Designing a minibinder for a GRIP domain-containing protein

The target is a GRIP domain-containing protein from Saliceae, possibly a single domain of it.

Target sequence: MKRIRADMVKINEGQERIRAGQKEVREKFEEISIETAKLKEETNIISKQSAANQVRLDLMFQIVKARSENDAPKDAALTQILRALIFGEAEPELKQAPSGEARTRLIN

Starting binder sequence: ETRKELDKILLEALDKFLEILDKNPGNPSPQKEFKEKIKELKEAFEKVDDGDGETEKALKLVNKLKKLNAKLKKEAEKKKKS

The two are predicted to dock like this:
């Protein structure tokens, strides 16, 4: 009789310890998940920057090659593409901007 | 149109490239080396602006920049694994 009540208290204390441990594991897992998502986002940003840099560097290589081959039309075309990529804009809205230039849009 | 005009556009693009790199987060050490190589490339182009002598130096610098860019990507991927 008295032993049954003491055993019920021990069982309840053990259940509370299990619940506290489960809560701690869930909290640590959530922390790891948040840090993992943050690292994944940072890695995606760096990967996108690296891809953009690769395109810019490939264009610079081709521009220098075109200049070494005295291919002025190719040099000019490639140089304007590089300018557009690095400034990341459609056309600059400056007062001397050439309007109506058929330099065209790549819509993203 | 003239080669000098194209050189000015390229130098302005390199300056903008440095501005973009300054604003972006990243590992300071490899990004600093990358920015230094871009400055060297800009100097090489400034000399070519008056003459034709630096084409091979510019190509070599561009290739080094490609390698540094790949290194930056690998270092970012390595941090993701830890």
């Amino acid at each position: 009789m008295k032993r049954i009540r003491a055993d019920m208290v021990k069982i309840n204390e053990g259940q509370e310890r299990i619940r506290a441990g489960q809560k701690e594991v869930r909290e640590k897992f959530e922390e790891i998940s948040i840090e993992t998502a943050k690292l994944k986002e940072e890695t995606n940003i760096i990967s996108k920057q690296s891809a953009a840099n690769q395109v810019r560097l490939d264009l610079m290589f081709q521009i220098v090659k075109a200049r070494s081959e005295n291919d002025a039309p190719k040099d000019a075309a490639l140089t304007q593409i590089l300018r557009a990529l690095i400034f990341g804009e459609a056309e600059p809205e400056l007062k001397q901007a050439p309007s109506g230039e058929a330099r065209t849009r790549l819509i993203n | 149109e003239t080669r000098k005009e194209l050189d000015k556009i390229l130098l302005e693009a390199l300056d903008k490239f440095l501005e973009i790199l300054d604003k972006n987060p990243g590992n300071p050490s490899p990004q600093k080396e990358f920015k230094e190589k871009i400055k060297e490339l800009k100097e090489a182009f400034e000399k070519v602006d008056d003459g034709d002598g630096e084409t091979e130096k510019a190509l070599k610098l561009v290739n080094k920049l490609k390698k540094l860019n790949a290194k930056l990507k690998k270092e970012a991927e390595k941090k993701k694994k830890s």

All structures and binding outcomes here were predicted by computer, and none was measured in an experiment.

The first candidate made the edits L14K and F45Y in the starting binder, and predicted affinity decreased. The binder's Leu14 had rested against target Met60, and its Phe45 against target Val64. The edited binder could not be placed reliably, so its contacts are unknown. Adding charge and polarity at two nonpolar contacts may have been the cost.

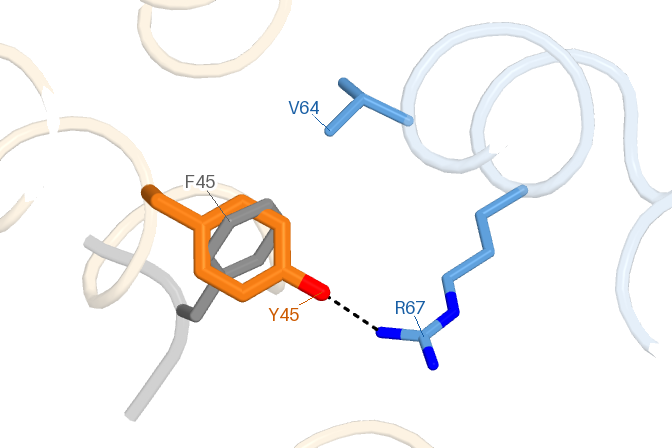
The F45Y edit near target Val64 and Arg67, with the old side chain in gray, the new one in orange and target residues in blue. Dashes in these pictures mark polar contacts in a single prediction; some don't hold up in repeat predictions, and the text doesn't count them.

The second candidate combined N24H, G26L and V62L, and came out far ahead in the prediction. On the binder's third helix, Val62 had touched target Leu57 and Phe61, whereas the longer Leu62 met Met60 and Phe61. His24 lay against target Glu42 in place of Asn24's hydrogen bond to Gln49, and Leu26, in a loop, grazed target Ile46. The binder shifted, giving up a salt bridge to target Arg67 while its first helix gained packing on Arg56, Met60 and Ile86. Better nonpolar fit is a plausible explanation, though no single edit can be credited. This became the best design so far.

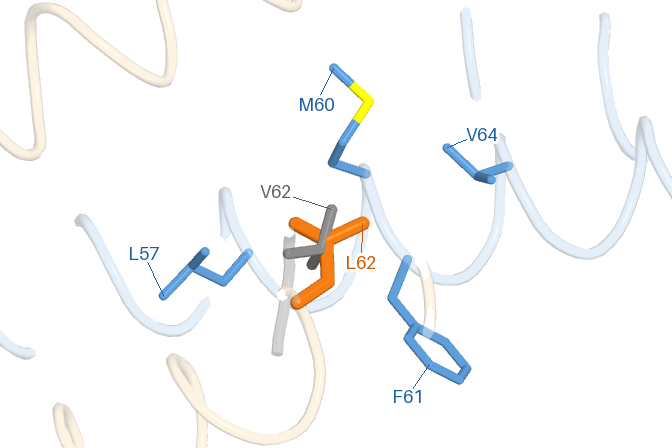
The V62L edit with target Leu57, Met60, Phe61 and Val64.

With A13S and K80L added, predicted affinity increased. On the first helix, Ala13 had only touched target Arg56, but Ser13 formed hydrogen bonds with Gln49, Asn53 and Arg56. A small hydroxyl group seems well suited to this polar cluster. Leu80 kept the contact Lys80 had with target Thr43 but lost its hydrogen bond to Asn44. Both edits were carried forward.

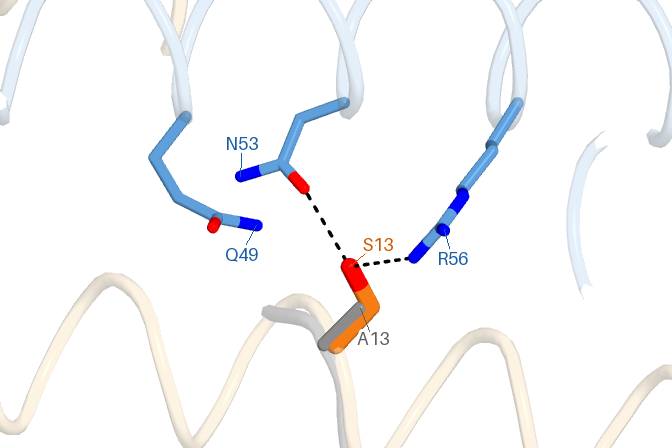
The A13S edit with target Gln49, Asn53 and Arg56.

The next candidate, L59K with K66L, scored below the best design so far in the prediction. Lys59 still touched target Phe61 and Val64 but lost Leu59's contact with Lys65. Leu66 stayed against target Leu57, without Lys66's salt bridge to Asp58 or its backbone hydrogen bond with Gln54. The pair put a charge on a nonpolar patch and removed one beside an acid, and either could have hurt.

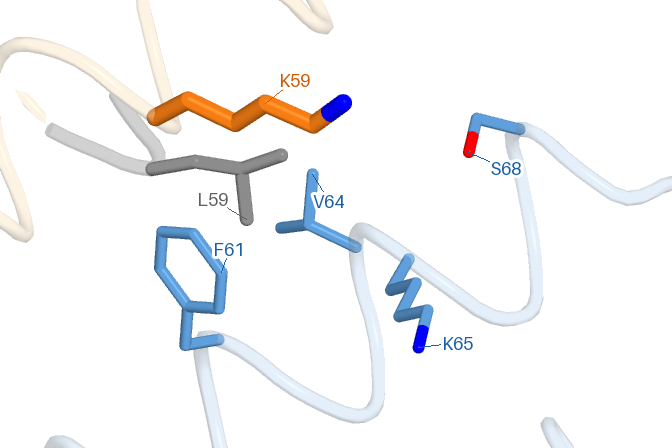
The L59K edit with target Phe61, Val64, Lys65 and Ser68.

For L10M with L62F, predicted affinity was much lower. Leu10 had spanned target Arg56, Leu57 and Met60, while Met10 touched Met60 and Ile63. Phe62 added target Leu57 to its partners, but the binder's Leu14 lost both that residue and Asn53. The bulky ring may have crowded a core that leucine already filled.

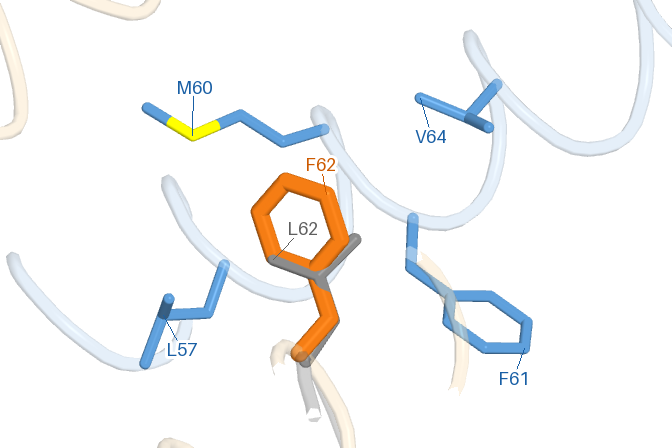
The L62F edit with target Leu57, Met60, Phe61 and Val64.

The edits E5R and A76G lowered predicted affinity. Glu5 had formed a salt bridge with target Arg83 and touched Phe87. Arg5, now sharing the charge of Arg83, held no lasting contact. Gly76 kept little of Ala76's packing on target Ile46, and glycine also tends to destabilize helices.

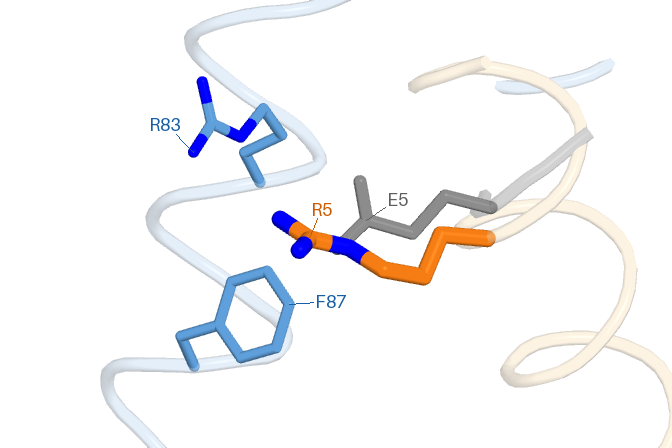
The E5R edit with target Arg83 and Phe87.

A candidate with F17K and K73I came out behind in the prediction. Phe17 had covered target Ile46, Gln49 and Ser50. The binder moved, and Lys17 ended up against target Arg56, an unfavorable pairing of positive charges. Ile73 retained target Ser50 but lost Lys73's contact with Ser47.

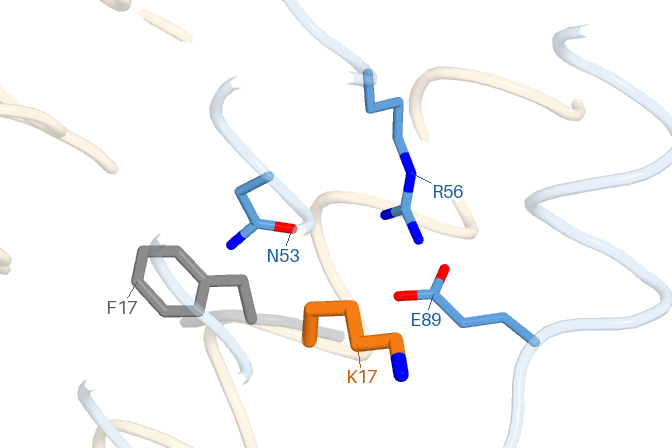
The F17K edit with target Asn53, Arg56 and Glu89, with the old binder laid onto the new pose.

Predicted affinity fell sharply with F17N, K66F and A76T. Asn17 hydrogen-bonded to target Asn53 and left the patch that the ring had covered. Phe66 lay along target Gln54, Leu57 and Asp58 but could not form a salt bridge. Thr76 reached target Thr43 and Ser47 as well as Ile46. The binder shifted, and the new contacts apparently did not make up for those lost.

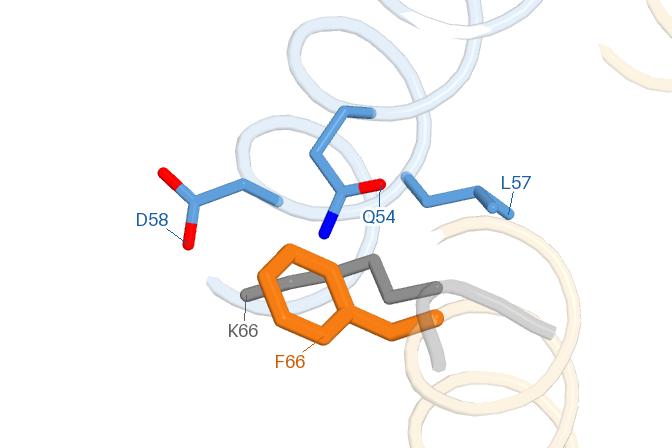
The K66F edit with target Gln54, Leu57 and Asp58.

The combination L6I, L10A and K16R left predicted affinity about level. Ile6 kept target Leu82 and Arg83 and added Thr79, while Ala10 retained only Met60. Arg16 lost Lys16's faint contact with target Gln49. New salt bridges from binder Arg3 and Asp7 to target Asp75 and Arg67 may have offset the lost packing. These edits were not kept.

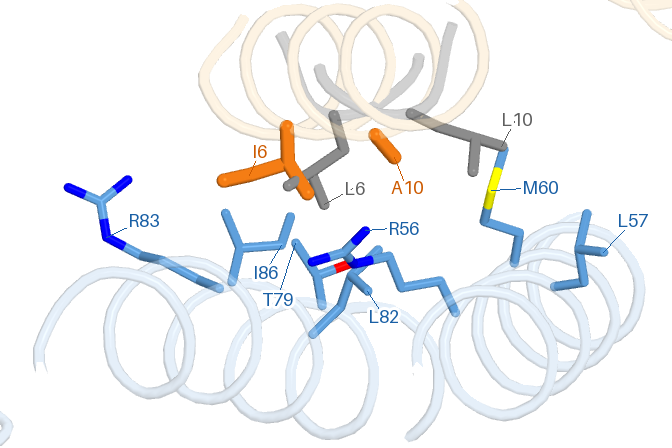
The L6I and L10A edits with target Arg56, Leu57, Met60, Thr79, Leu82, Arg83 and Ile86.

With F17Y, P25S and L80N, predicted affinity was lower. Tyr17 preserved the ring's contacts and added a hydrogen bond to target Ser50, and Asn80 added one to target Thr43. Loop position 25 had no stable partner before or after. The contacts do not readily explain the decrease, though polar groups must shed water to bind and new hydrogen bonds may not repay that cost.

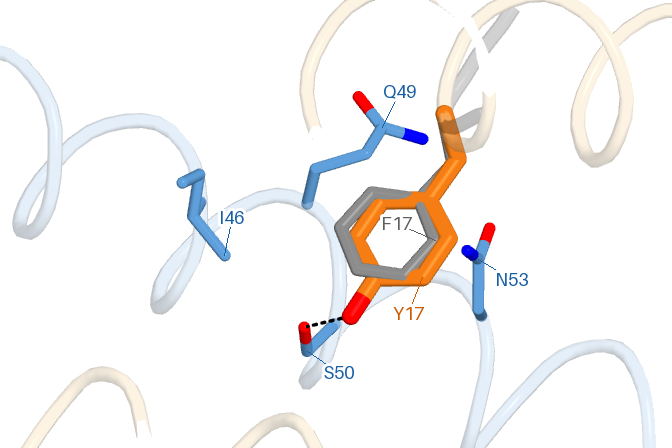
The F17Y edit with target Ile46, Gln49, Ser50 and Asn53.

Pairing F17M with L62V put the candidate far behind in the prediction. Met17 settled on target Asn53 and Leu57, away from the ring's site, and Val62 kept target Phe61 but lost Met60. The binder shifted, and its first helix lost packing on target Leu82, Arg83 and Ile86. Together the two side chains probably held it less firmly in place.

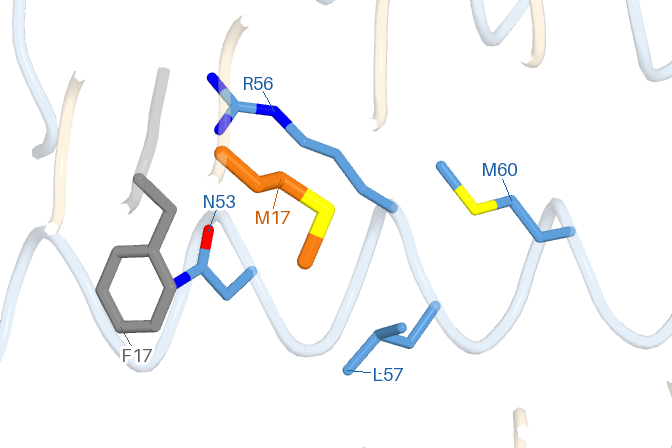
The F17M edit with target Asn53, Arg56, Leu57 and Met60, with the old binder laid onto the new pose.

Predicted affinity decreased with K66M and L80A. Met66 touched target Gln54, Leu57, Asp58 and Phe61, but the salt bridge was gone. Ala80 only brushed target Lys40 and Thr43, probably too short to pack as leucine had.

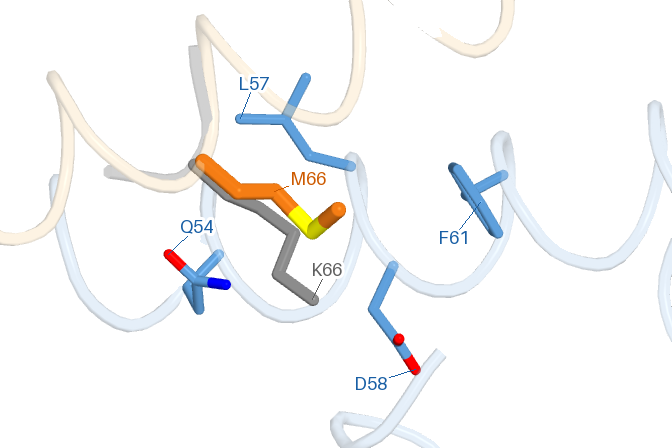
The K66M edit with target Gln54, Leu57, Asp58 and Phe61.

The edits I9F and L80Y made little difference to predicted affinity. Phe9 kept Ile9's contact with target Ile86 but lost Phe87, while Tyr80 reached target Leu39 in addition to Thr43. The rings were either both tolerated or balanced each other, and neither was kept.

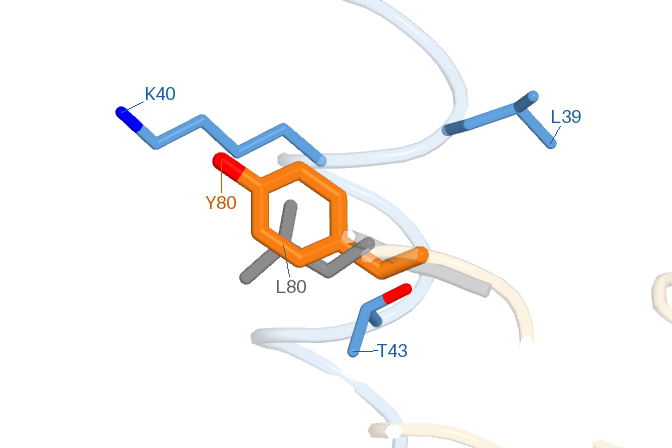
The L80Y edit with target Leu39, Lys40 and Thr43.

A candidate carrying P25S and E77K came out ahead in the prediction. Ser25 again had no stable partner. On the third helix, Glu77 had only skimmed target Thr43 and Ser47, whereas Lys77 packed against Thr43. Binder Ile20 and Leu80 also gained target Ile45 and Leu39, although His24 lost a hydrogen bond to target Glu42. Closer packing at this end may explain the gain. Both edits joined the best design so far.

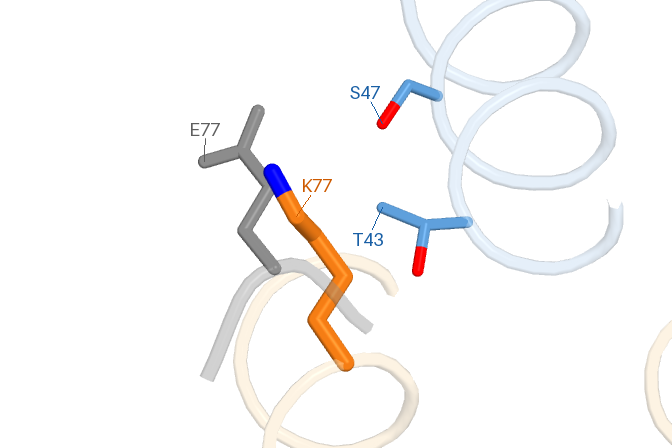
The E77K edit with target Thr43 and Ser47.

With R3Q and K66H, predicted affinity dropped a long way. Gln3 removed the like-charge pairing of Arg3 with target Arg67, but also most of the contact. His66 hydrogen-bonded to target Gln54 and Asp58 without a salt bridge, as expected of a mostly uncharged side chain. The binder shifted, and its Glu5 and Leu6 both lost target Arg83.

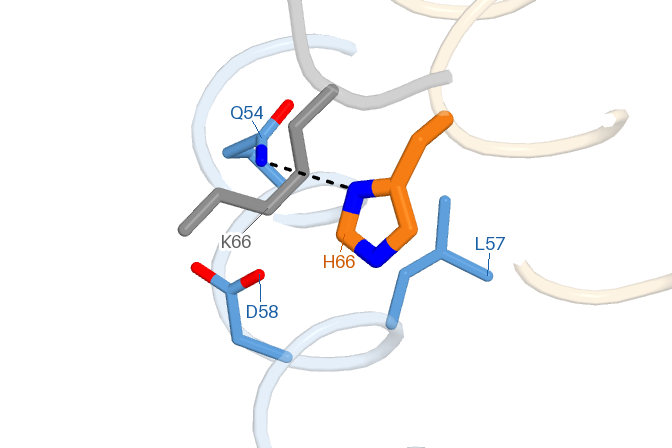
The K66H edit with target Gln54, Leu57 and Asp58.

The trio F17M, K66M and K73I scored far below the best design so far in the prediction. Met17 moved to target Asn53, Arg56, Leu57 and Met60. Met66 added target Phe61 but lost the salt bridge to Asp58, and Ile73 touched target Ser50 as lysine had. The pose changed, again breaking the binder's salt bridge to target Arg83.

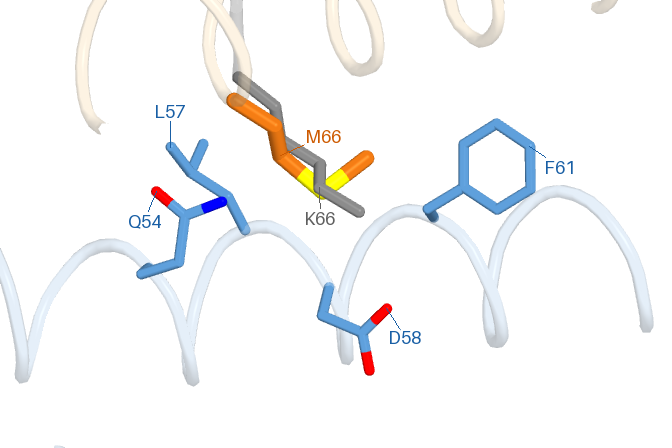
The K66M edit with target Gln54, Leu57, Asp58 and Phe61.

For F17M with S29E, predicted affinity was much lower. Loop position 29 made no lasting contact in either form, while Met17 left the ring's site for target Asn53 and Arg56. The binder again shifted and lost contacts with target Leu82 and Arg83. This points toward Phe17 as an anchor, although an indirect effect of Glu29 cannot be excluded.

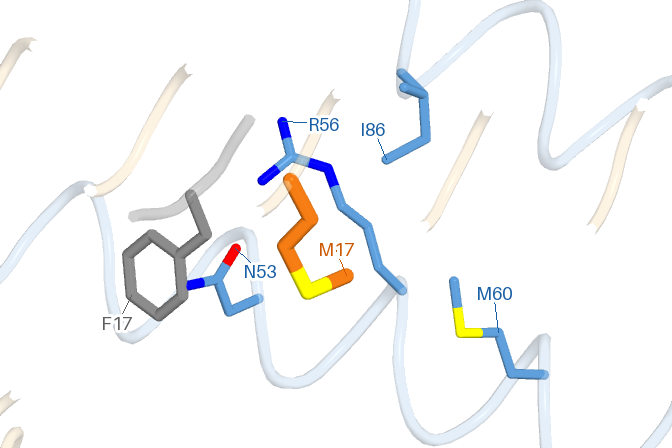
The F17M edit with target Asn53, Arg56, Met60 and Ile86, with the old binder laid onto the new pose.

The best design overall carried A13S, N24H, P25S, G26L, V62L, E77K and K80L. Its predicted affinity was far higher than that of the starting binder, and its interface was modelled with confidence.

Final binder sequence: ETRKELDKILLESLDKFLEILDKHSLNPSPQKEFKEKIKELKEAFEKVDDGDGETEKALKLLNKLKKLNAKLKKEAKKKLKS

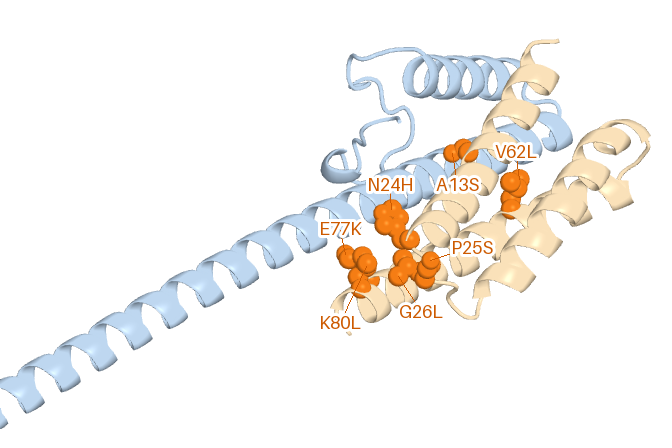
The final complex, with the target in pale blue, the binder in pale orange and side chains that differ from the start as orange spheres.

Because the edits came in groups, the lessons for single positions are inferences. The predictions favor a nonpolar core over target Leu57, Met60, Phe61 and Val64, built from binder leucines at 10, 14, 59 and 62. They favor phenylalanine at binder position 17 over target Ile46, Gln49 and Ser50, with a small hydrogen-bonding serine at 13 facing Gln49, Asn53 and Arg56. They also favor two salt bridges, from binder Lys66 to target Asp58 and from binder Glu5 to target Arg83. At one end, nonpolar binder residues 6 and 9 cover target Leu82 and Ile86. At the other, Lys77 and a large side chain at 80 meet target Thr43 and Leu39.

The predictions argue against replacing Phe17 or Lys66, since every candidate that did so came out behind. They also disfavor positive charge at 5, 14 or 59, a residue smaller or bulkier than leucine at 62, and trading established packing for extra hydrogen bonds.